# Substitutions in an antibody Fv modelled against Bacillus CotP

The target was the Bacillus spore coat protein CotP: MDLVKMRKWLEITNEYKQNDFWTNVLKYKAPEQFFNTNTYTLVYDFYQDEEDNFIIVEMPGVYEEELTIRLLSKTQLLIKGTITPVFPAEMEVLRERYYGEIERIIQLPEATESHLLQIQLLNGLLHISYPRQVGTIAFNKGL

The starting Fv, with VH and VL each numbered sequentially: VH: EVQLQQSGPELVQPGASVKISCKTSGYNATYIVVHWVKQSHGKSLEWIGGIKMDRGTVSYKQSFKDKATLTVDKSSSTAYMELNSLTSEDSAVYYCATKRDGYWGQGTLVTVSA VL: DILLTQSPAILSVSPGERVSFSCRASQSVDFFLHWFQQRINGSPRLLIEYAVLLASGIPSRFSGSGSGTDFTLTINSVESEDIADYYCQQRDNFRFTFGSGTKLEIK

In silico complex, binder last:
Amino acid sequence: MDLVKMRKWLEITNEYKQNDFWTNVLKYKAPEQFFNTNTYTLVYDFYQDEEDNFIIVEMPGVYEEELTIRLLSKTQLLIKGTITPVFPAEMEVLRERYYGEIERIIQLPEATESHLLQIQLLNGLLHISYPRQVGTIAFNKGL
Amino acid sequence: EVQLQQSGPELVQPGASVKISCKTSGYNATYIVVHWVKQSHGKSLEWIGGIKMDRGTVSYKQSFKDKATLTVDKSSSTAYMELNSLTSEDSAVYYCATKRDGYWGQGTLVTVSA
Amino acid sequence: DILLTQSPAILSVSPGERVSFSCRASQSVDFFLHWFQQRINGSPRLLIEYAVLLASGIPSRFSGSGSGTDFTLTINSVESEDIADYYCQQRDNFRFTFGSGTKLEIK
């Protein structure tokens, strides 16, 4: 980390402390993230209703065949894939998008099994849903 | 599937430099990071650094910052590692490797003879 | 920096025995811990990724477990072809870290 650049970022942040917009821009442009932009952090939201859990993951430019979704445990979900450009690299004039490997392990607030996951990629968003846990003990045939 | 083909073995004198190549090919090889790893005499693996193939962005292990220089030739999809000021301690097998699916090159033996 | 400590340095077992390899991380790496096999004169070969996922083409006698700081590679019934060095690896963003390795020998 360059201490001079760090101090410059701190000075800018102090001038705009009470401005949520500028604070969010500085988070995106933080010196460490700027110099280490060879990685991409997937972001997601989690929702529940009475019956289901829903996870919405930003997934820009990822094709289904490039996407891997696997449970590492009952509450740990691995998502990985590759973002590739639409146009050949020779046509590039400016690039601000990330291209390359992406991965994240998502902590699930409620356990699930692989066969219960419903997955759809639509409009650059990955939709994952699974049923709320029903705390029912099943008996073999009503004995 | 990414394939990694490394250049052949090198016999060099102390104080010289050597440049090792790693040609990448296969699906989506343009946007991967190629990592370089040192293995001395069948000993443990030591990470040297990595380079993003599309832009040449590099990261080095601190102990190798002054020893190794990583570059990329995008037109040939080839990553390079140059080792400078060679000593007998630099004699090792050097691998290139990828994060995606754990692919490794065949290794390049560098022998620094006294 | 994250340190990966593998133990023991050498395991000597008879064919058919169950064997376990240990890897400890100096801080939590979640599930970002991978296992490799390296036979004499060979390049490393991926066995287990993300601590628990068996890599494609790897025999089912291999398995991985753990998360956070403590990880285990297990061979359920050792075969003669399993004579090799075994390494754990942590990958975080743009960096790799390797353990020192465990050598598997057959008695």

Every structure and outcome here was computed, and none comes from a binding measurement.

## Design 1

Changing VH Ile32 to Met, VH Val33 to Thr and VH Arg100 to Leu was predicted to be beneficial. In CDR-H3, the arginine had formed a salt bridge with CotP Glu66 and a hydrogen bond with Thr82. Leucine gave these up but still lay against CotP Glu101 and kept a backbone hydrogen bond to it. The new CDR-H1 residues only grazed that glutamate, so the contacts did not explain the gain. All three substitutions were carried forward as the running best.

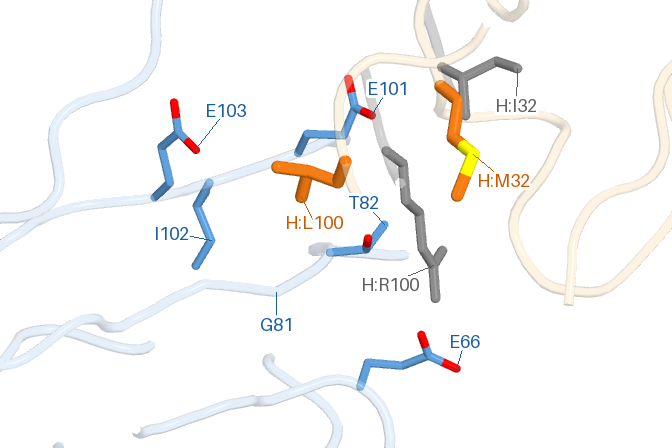
VH Arg100 to Leu and VH Ile32 to Met near CotP Glu66, Thr82 and Glu101, with old side chains gray, new ones orange and target residues blue. Here and below, any dashes link polar atoms that lie close in one sampled model; a bond that most other predictions lack is treated as absent in the text.

## Design 2

VH Tyr31 to Phe, VL Asp30 to Ser and VL Phe31 to Ile made a far poorer predicted binder. The CDR-H1 tyrosine had rested against CotP Thr84, Pro85 and Tyr99. In CDR-L1, the phenylalanine had covered CotP Leu72 and Gln76, while the aspartate made only glancing contact. The variant could not be placed reliably on the target, leaving no new contacts to interpret.

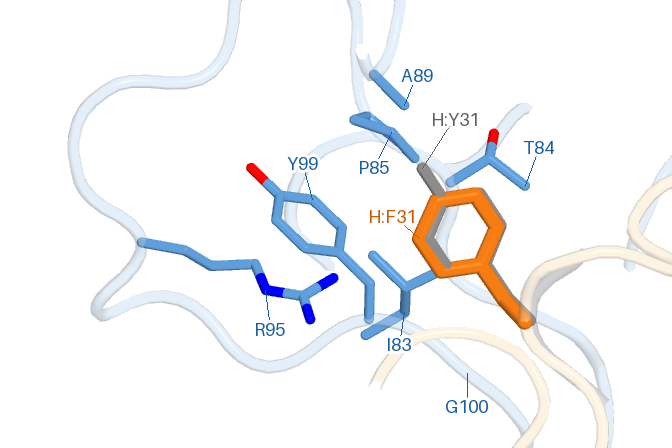
VH Tyr31 to Phe beside CotP Thr84, Pro85 and Tyr99.

## Design 3

With VH Arg55 to Ser, VH Leu100 to Trp and VH Asp101 to Gly, the modelled interaction got weaker. Serine in CDR-H2 lost the hydrogen bond to the CotP Arg95 backbone. In CDR-H3, tryptophan spread over CotP Lys80, Glu101 and Glu103, but glycine removed a salt bridge to Lys80. VH Lys99 also switched partners from CotP Glu103 to Glu66, suggesting that the loop had shifted.

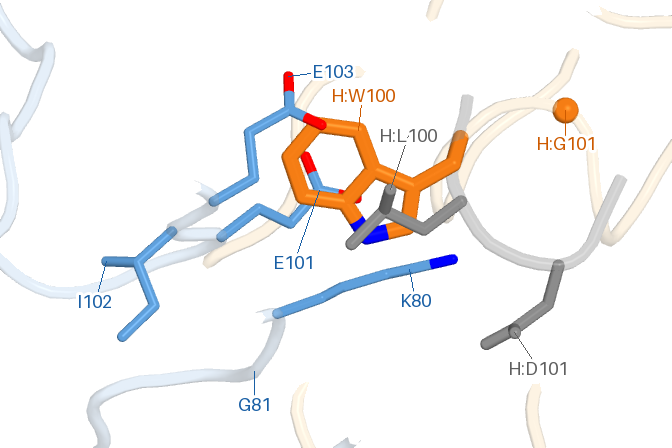
VH Leu100 to Trp and VH Asp101 to Gly with CotP Lys80, Glu101 and Glu103.

## Design 4

Together, VH Tyr27 to His, VH Asp101 to Glu and VL Val52 to Ile were expected to hurt. Histidine in CDR-H1 lost the tyrosine's contact with CotP Glu66. Glutamate kept the aspartate's charge but not its salt bridge to CotP Lys80, perhaps because it was longer. Isoleucine in CDR-L2 met CotP Leu72 just as valine had.

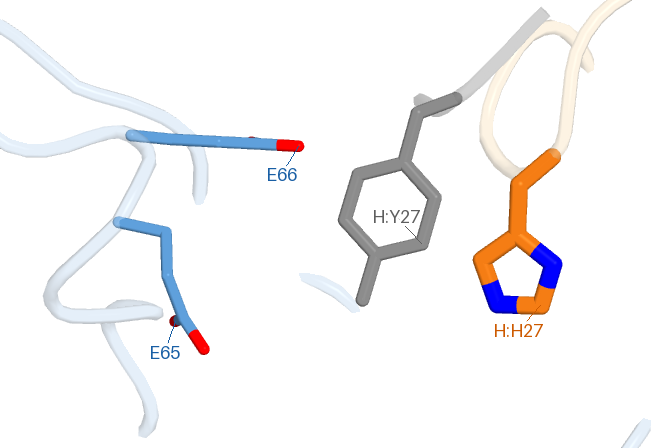
VH Tyr27 to His near CotP Glu65 and Glu66.

## Design 5

The combination of VH Lys52 to Asp, VH Lys99 to Arg and VL Phe96 to Trp gave a better predicted binder. Where the CDR-H3 lysine had paired with CotP Glu103, arginine bridged both Glu101 and Glu103. Its broad guanidinium group plausibly suited these neighboring carboxylates on one strand. VH Thr33 also gained hydrogen bonds to CotP Glu101.

Meanwhile, CDR-H2 lost its hydrogen bonds to the backbone of CotP Tyr99 and Arg95, and the CDR-L3 tryptophan made no lasting contact. This design became the running best.

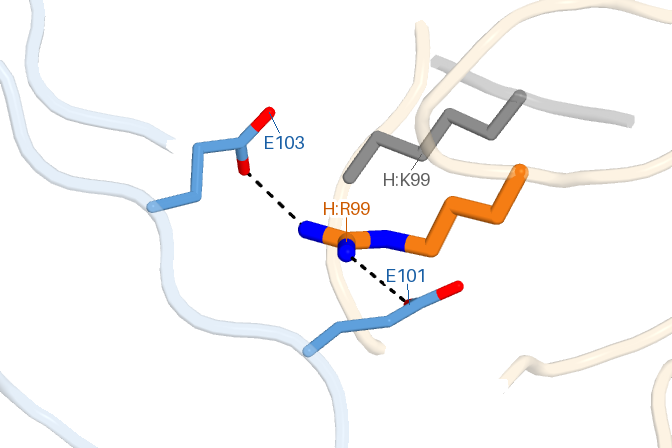
VH Lys99 to Arg with CotP Glu101 and Glu103.

## Design 6

VH Thr57 to Asn, VH Leu100 to Ile and VL Leu53 to Thr were predicted to be strongly deleterious. Asparagine in CDR-H2 preserved a hydrogen bond to CotP Asn38. Isoleucine kept the backbone hydrogen bond to CotP Lys80 but nestled only against Glu101, whereas leucine had also fitted against Lys80, Gly81 and Glu103. Threonine in CDR-L2 reached CotP Arg70 but no longer Leu72. Poorer nonpolar contact at either site could have contributed.

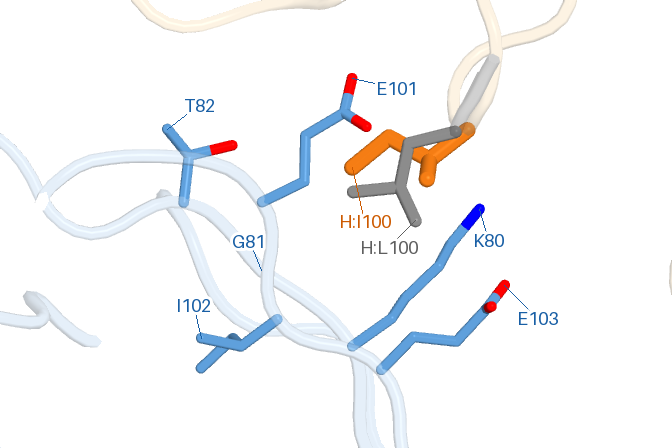
VH Leu100 to Ile beside CotP Lys80, Gly81, Glu101 and Glu103.

## Design 7

Substituting VH Arg55 to Ser, VL Asn93 to Glu and VL Phe94 to Tyr was predicted to be neutral. Serine removed a positive charge near CotP Arg95, but VH Thr57 lost its hydrogen bond to CotP Asn38, possibly offsetting that relief. In CDR-L3, glutamate merely brushed CotP Thr39 and tyrosine found no stable partner. The running best remained design 5.

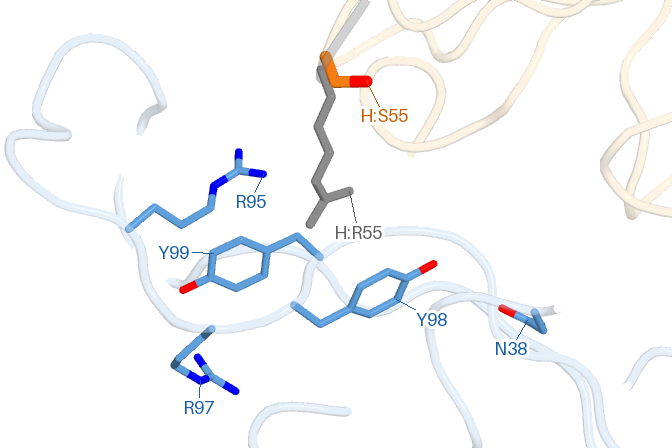
VH Arg55 to Ser near CotP Asn38, Arg95 and Tyr98.

## Design 8

After VH Thr33 to Tyr, VL Asp30 to Ser and VL Phe31 to Met, the modelled interaction was weaker. Tyrosine retained the backbone hydrogen bond to CotP Glu101 but lost the one from threonine's side chain, and VH Leu100 fitted less closely against CotP Lys80 and Gly81. Methionine still covered CotP Leu72 and Gln76, so the clearer losses lay in VH.

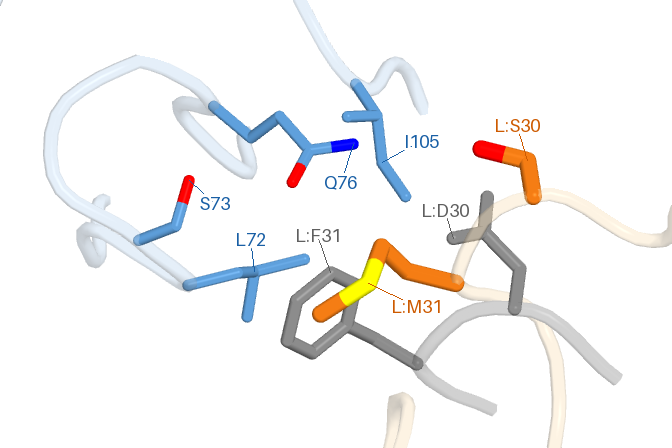
VL Phe31 to Met and VL Asp30 to Ser with CotP Leu72, Gln76 and Ile105.

## Design 9

VH Tyr27 to Arg, VH Asp54 to Arg and VL Tyr50 to Phe were expected to hurt badly. VH Arg27 gained a salt bridge to CotP Glu66, but VH Arg54 in CDR-H2 replaced a salt bridge to CotP Arg95 with likely repulsion. Lacking the hydroxyl, the CDR-L2 phenylalanine lost the hydrogen bond to CotP Glu103, along with contact with Lys80. VH Leu100 also let go of CotP Lys80 and Gly81.

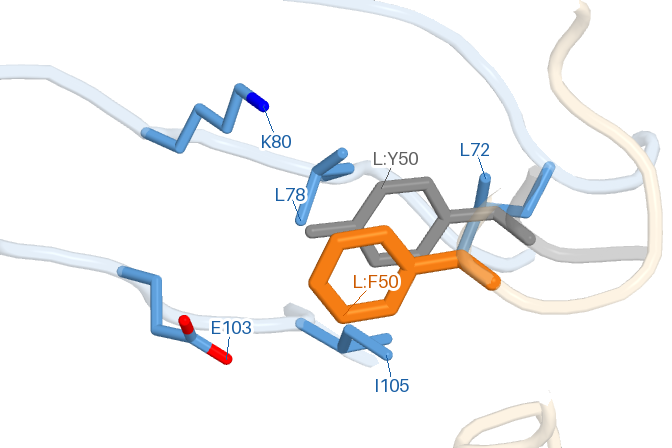
VL Tyr50 to Phe among CotP Leu72, Leu78, Lys80 and Glu103.

## Design 10

With VH Thr30 to Gly, VL Asn93 to Ala and VL Phe94 to Tyr, the modelled interaction got stronger. The small CDR-L3 alanine settled against CotP Thr39, while neither the glycine nor the new tyrosine held a target contact. VH Tyr27 gained contact with CotP Glu66 and Thr82, perhaps because glycine let CDR-H1 adjust. Although VH Asp101 lost its salt bridge to CotP Lys80, this became the running best.

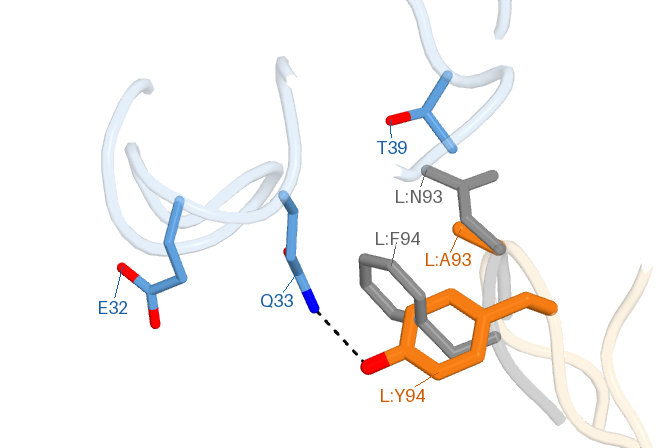
VL Phe94 to Tyr and VL Asn93 to Ala near CotP Glu32, Gln33 and Thr39.

## Design 11

Combining VH Arg55 to Ser, VH Leu100 to Trp and VL Phe32 to Tyr produced a poorer predicted binder. In the running best, the arginine lay against CotP Tyr98 and hydrogen-bonded to the Tyr99 backbone; serine did neither. The CDR-L1 tyrosine kept contact with CotP Glu103 and Ile105. Tryptophan added contact with CotP Ile102 and a hydrogen bond to Glu103, so a wider footprint at one position did not ensure an overall gain.

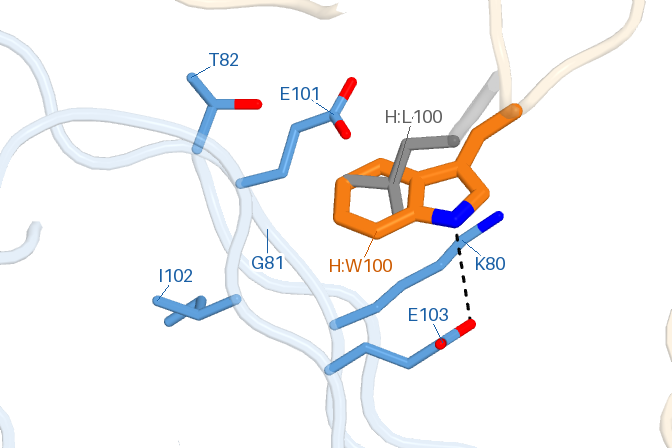
VH Leu100 to Trp with CotP Lys80, Glu101, Ile102 and Glu103.

## Design 12

VH Tyr27 to Trp, VL Phe31 to Met and VL Tyr50 to Phe made the modelled interaction much weaker. Tryptophan kept the same partners, but methionine lost CotP Ile105. VL Phe50 again lacked the hydrogen bond to CotP Glu103 and the contact with Lys80, and VL Phe32 also slipped off that glutamate. Both designs lacking the VL Tyr50 hydroxyl fared very poorly, suggesting that it mattered, though neither isolated it.

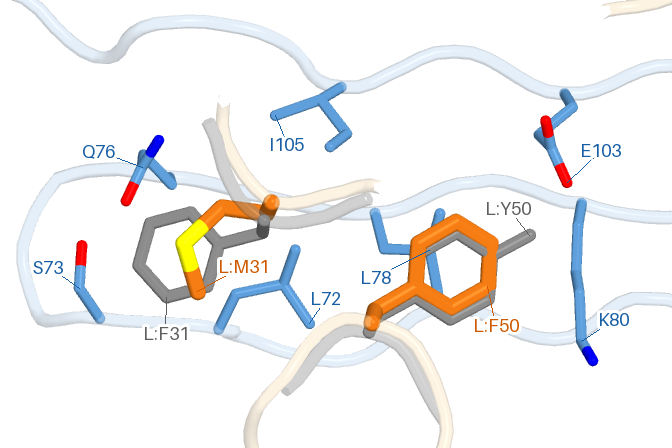
VL Tyr50 to Phe and VL Phe31 to Met beside CotP Leu72, Lys80, Glu103 and Ile105.

## Design 13

As a set, VH Thr33 to His, VL Val52 to Trp and VL Ala93 to Thr were predicted to be deleterious. Histidine, like tyrosine earlier, lost the side-chain hydrogen bond to CotP Glu101, which a short hydroxyl-bearing residue seemed better placed to make. VL Thr93 did not keep alanine's contact with CotP Thr39. Tryptophan's new hydrogen bond to the CotP Leu72 backbone apparently did not compensate.

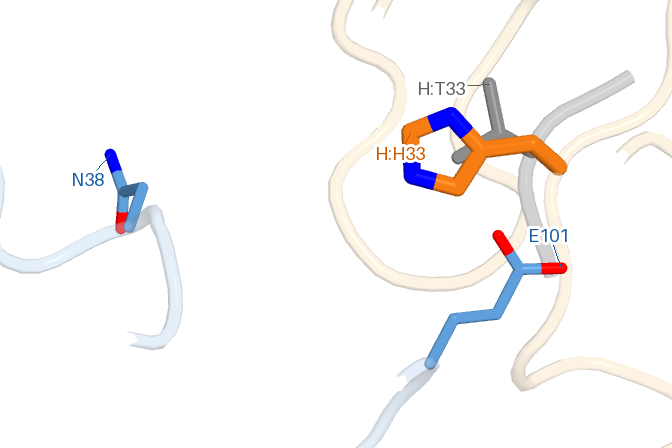
VH Thr33 to His near CotP Asn38 and Glu101.

## Design 14

Changing VH Arg99 to Gln, VH Leu100 to Trp and VL Ala93 to Gln was expected to hurt. Uncharged VH Gln99 still touched CotP Glu101 but gave up the salt bridges to Glu101 and Glu103, a plausible cost. Tryptophan again made broad contact, while VL Gln93 only skimmed CotP Thr39.

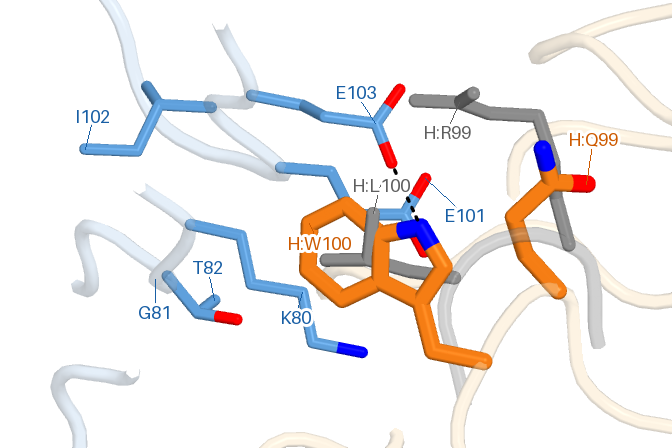
VH Leu100 to Trp and VH Arg99 to Gln with CotP Lys80, Glu101 and Glu103.

## Design 15

VH Tyr27 to Arg, VH Leu100 to Lys and VL Phe31 to Met gave a much poorer predicted binder. Arginine traded the ring's contacts with CotP Glu66, Thr82 and Thr84 for a salt bridge to Glu66. Lysine hydrogen-bonded to CotP Thr82, as the starting arginine had, but left Lys80, Gly81 and Glu103. VH Thr33 lost its hydrogen bonds to CotP Glu101, and methionine lost CotP Ile105. The new polar contacts seemed a poor exchange for the earlier fit.

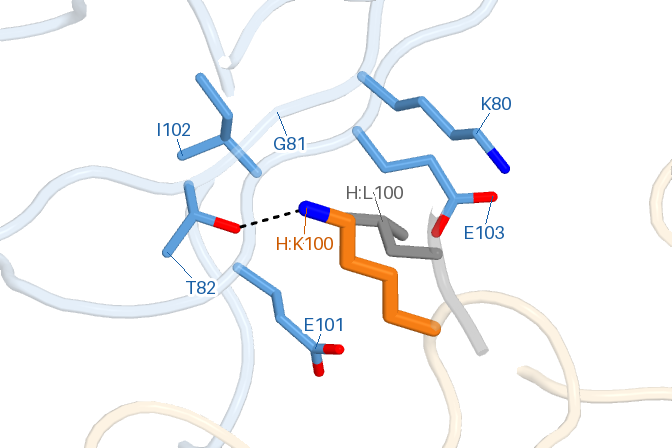
VH Leu100 to Lys beside CotP Lys80, Thr82, Glu101 and Glu103.

## The final design and what the predictions favored

Design 10 was the best overall, a far better predicted binder than the start, with a confidently modelled interface: VH: EVQLQQSGPELVQPGASVKISCKTSGYNAGYMTVHWVKQSHGKSLEWIGGIDMDRGTVSYKQSFKDKATLTVDKSSSTAYMELNSLTSEDSAVYYCATRLDGYWGQGTLVTVSA VL: DILLTQSPAILSVSPGERVSFSCRASQSVDFFLHWFQQRINGSPRLLIEYAVLLASGIPSRFSGSGSGTDFTLTINSVESEDIADYYCQQRDAYRWTFGSGTKLEIK

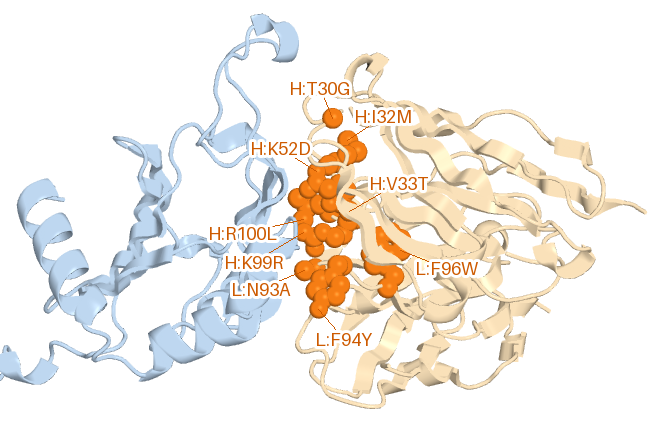
The final complex, with CotP pale blue, the Fv pale orange and side chains that differ from the start as orange spheres.

Because substitutions always came in groups, preferences at single positions are inferences. The predictions centered on the CotP strand carrying Glu101 and Glu103. There they favored arginine at VH 99 to pair with both acids, hydroxyls at VH Thr33 and VL Tyr50 to hydrogen-bond to them, and a medium-sized, nonpolar leucine at VH 100 reaching across to CotP Lys80 and Gly81.

On the hydrophobic patch of CotP Leu72, Leu78 and Ile105, they favored the rings and aliphatic side chains of VL Phe31, Phe32, Tyr50, Val52 and Leu53. Elsewhere, the best model had aromatic VH Tyr27 and Tyr31 near CotP Thr84, a small VL Ala93 against CotP Thr39, and acidic VH Asp54 and VL Glu49 opposite CotP Arg95 and Lys80, respectively.

The predictions argued against removing the VL Tyr50 hydroxyl or the VH 99 charge, putting a ring at VH 33 or a positive charge at VH 54, and replacing VH Tyr27 or VL Phe31. They also disfavored designs with a bulky, beta-branched or positively charged residue at VH 100, even when that residue made new contacts.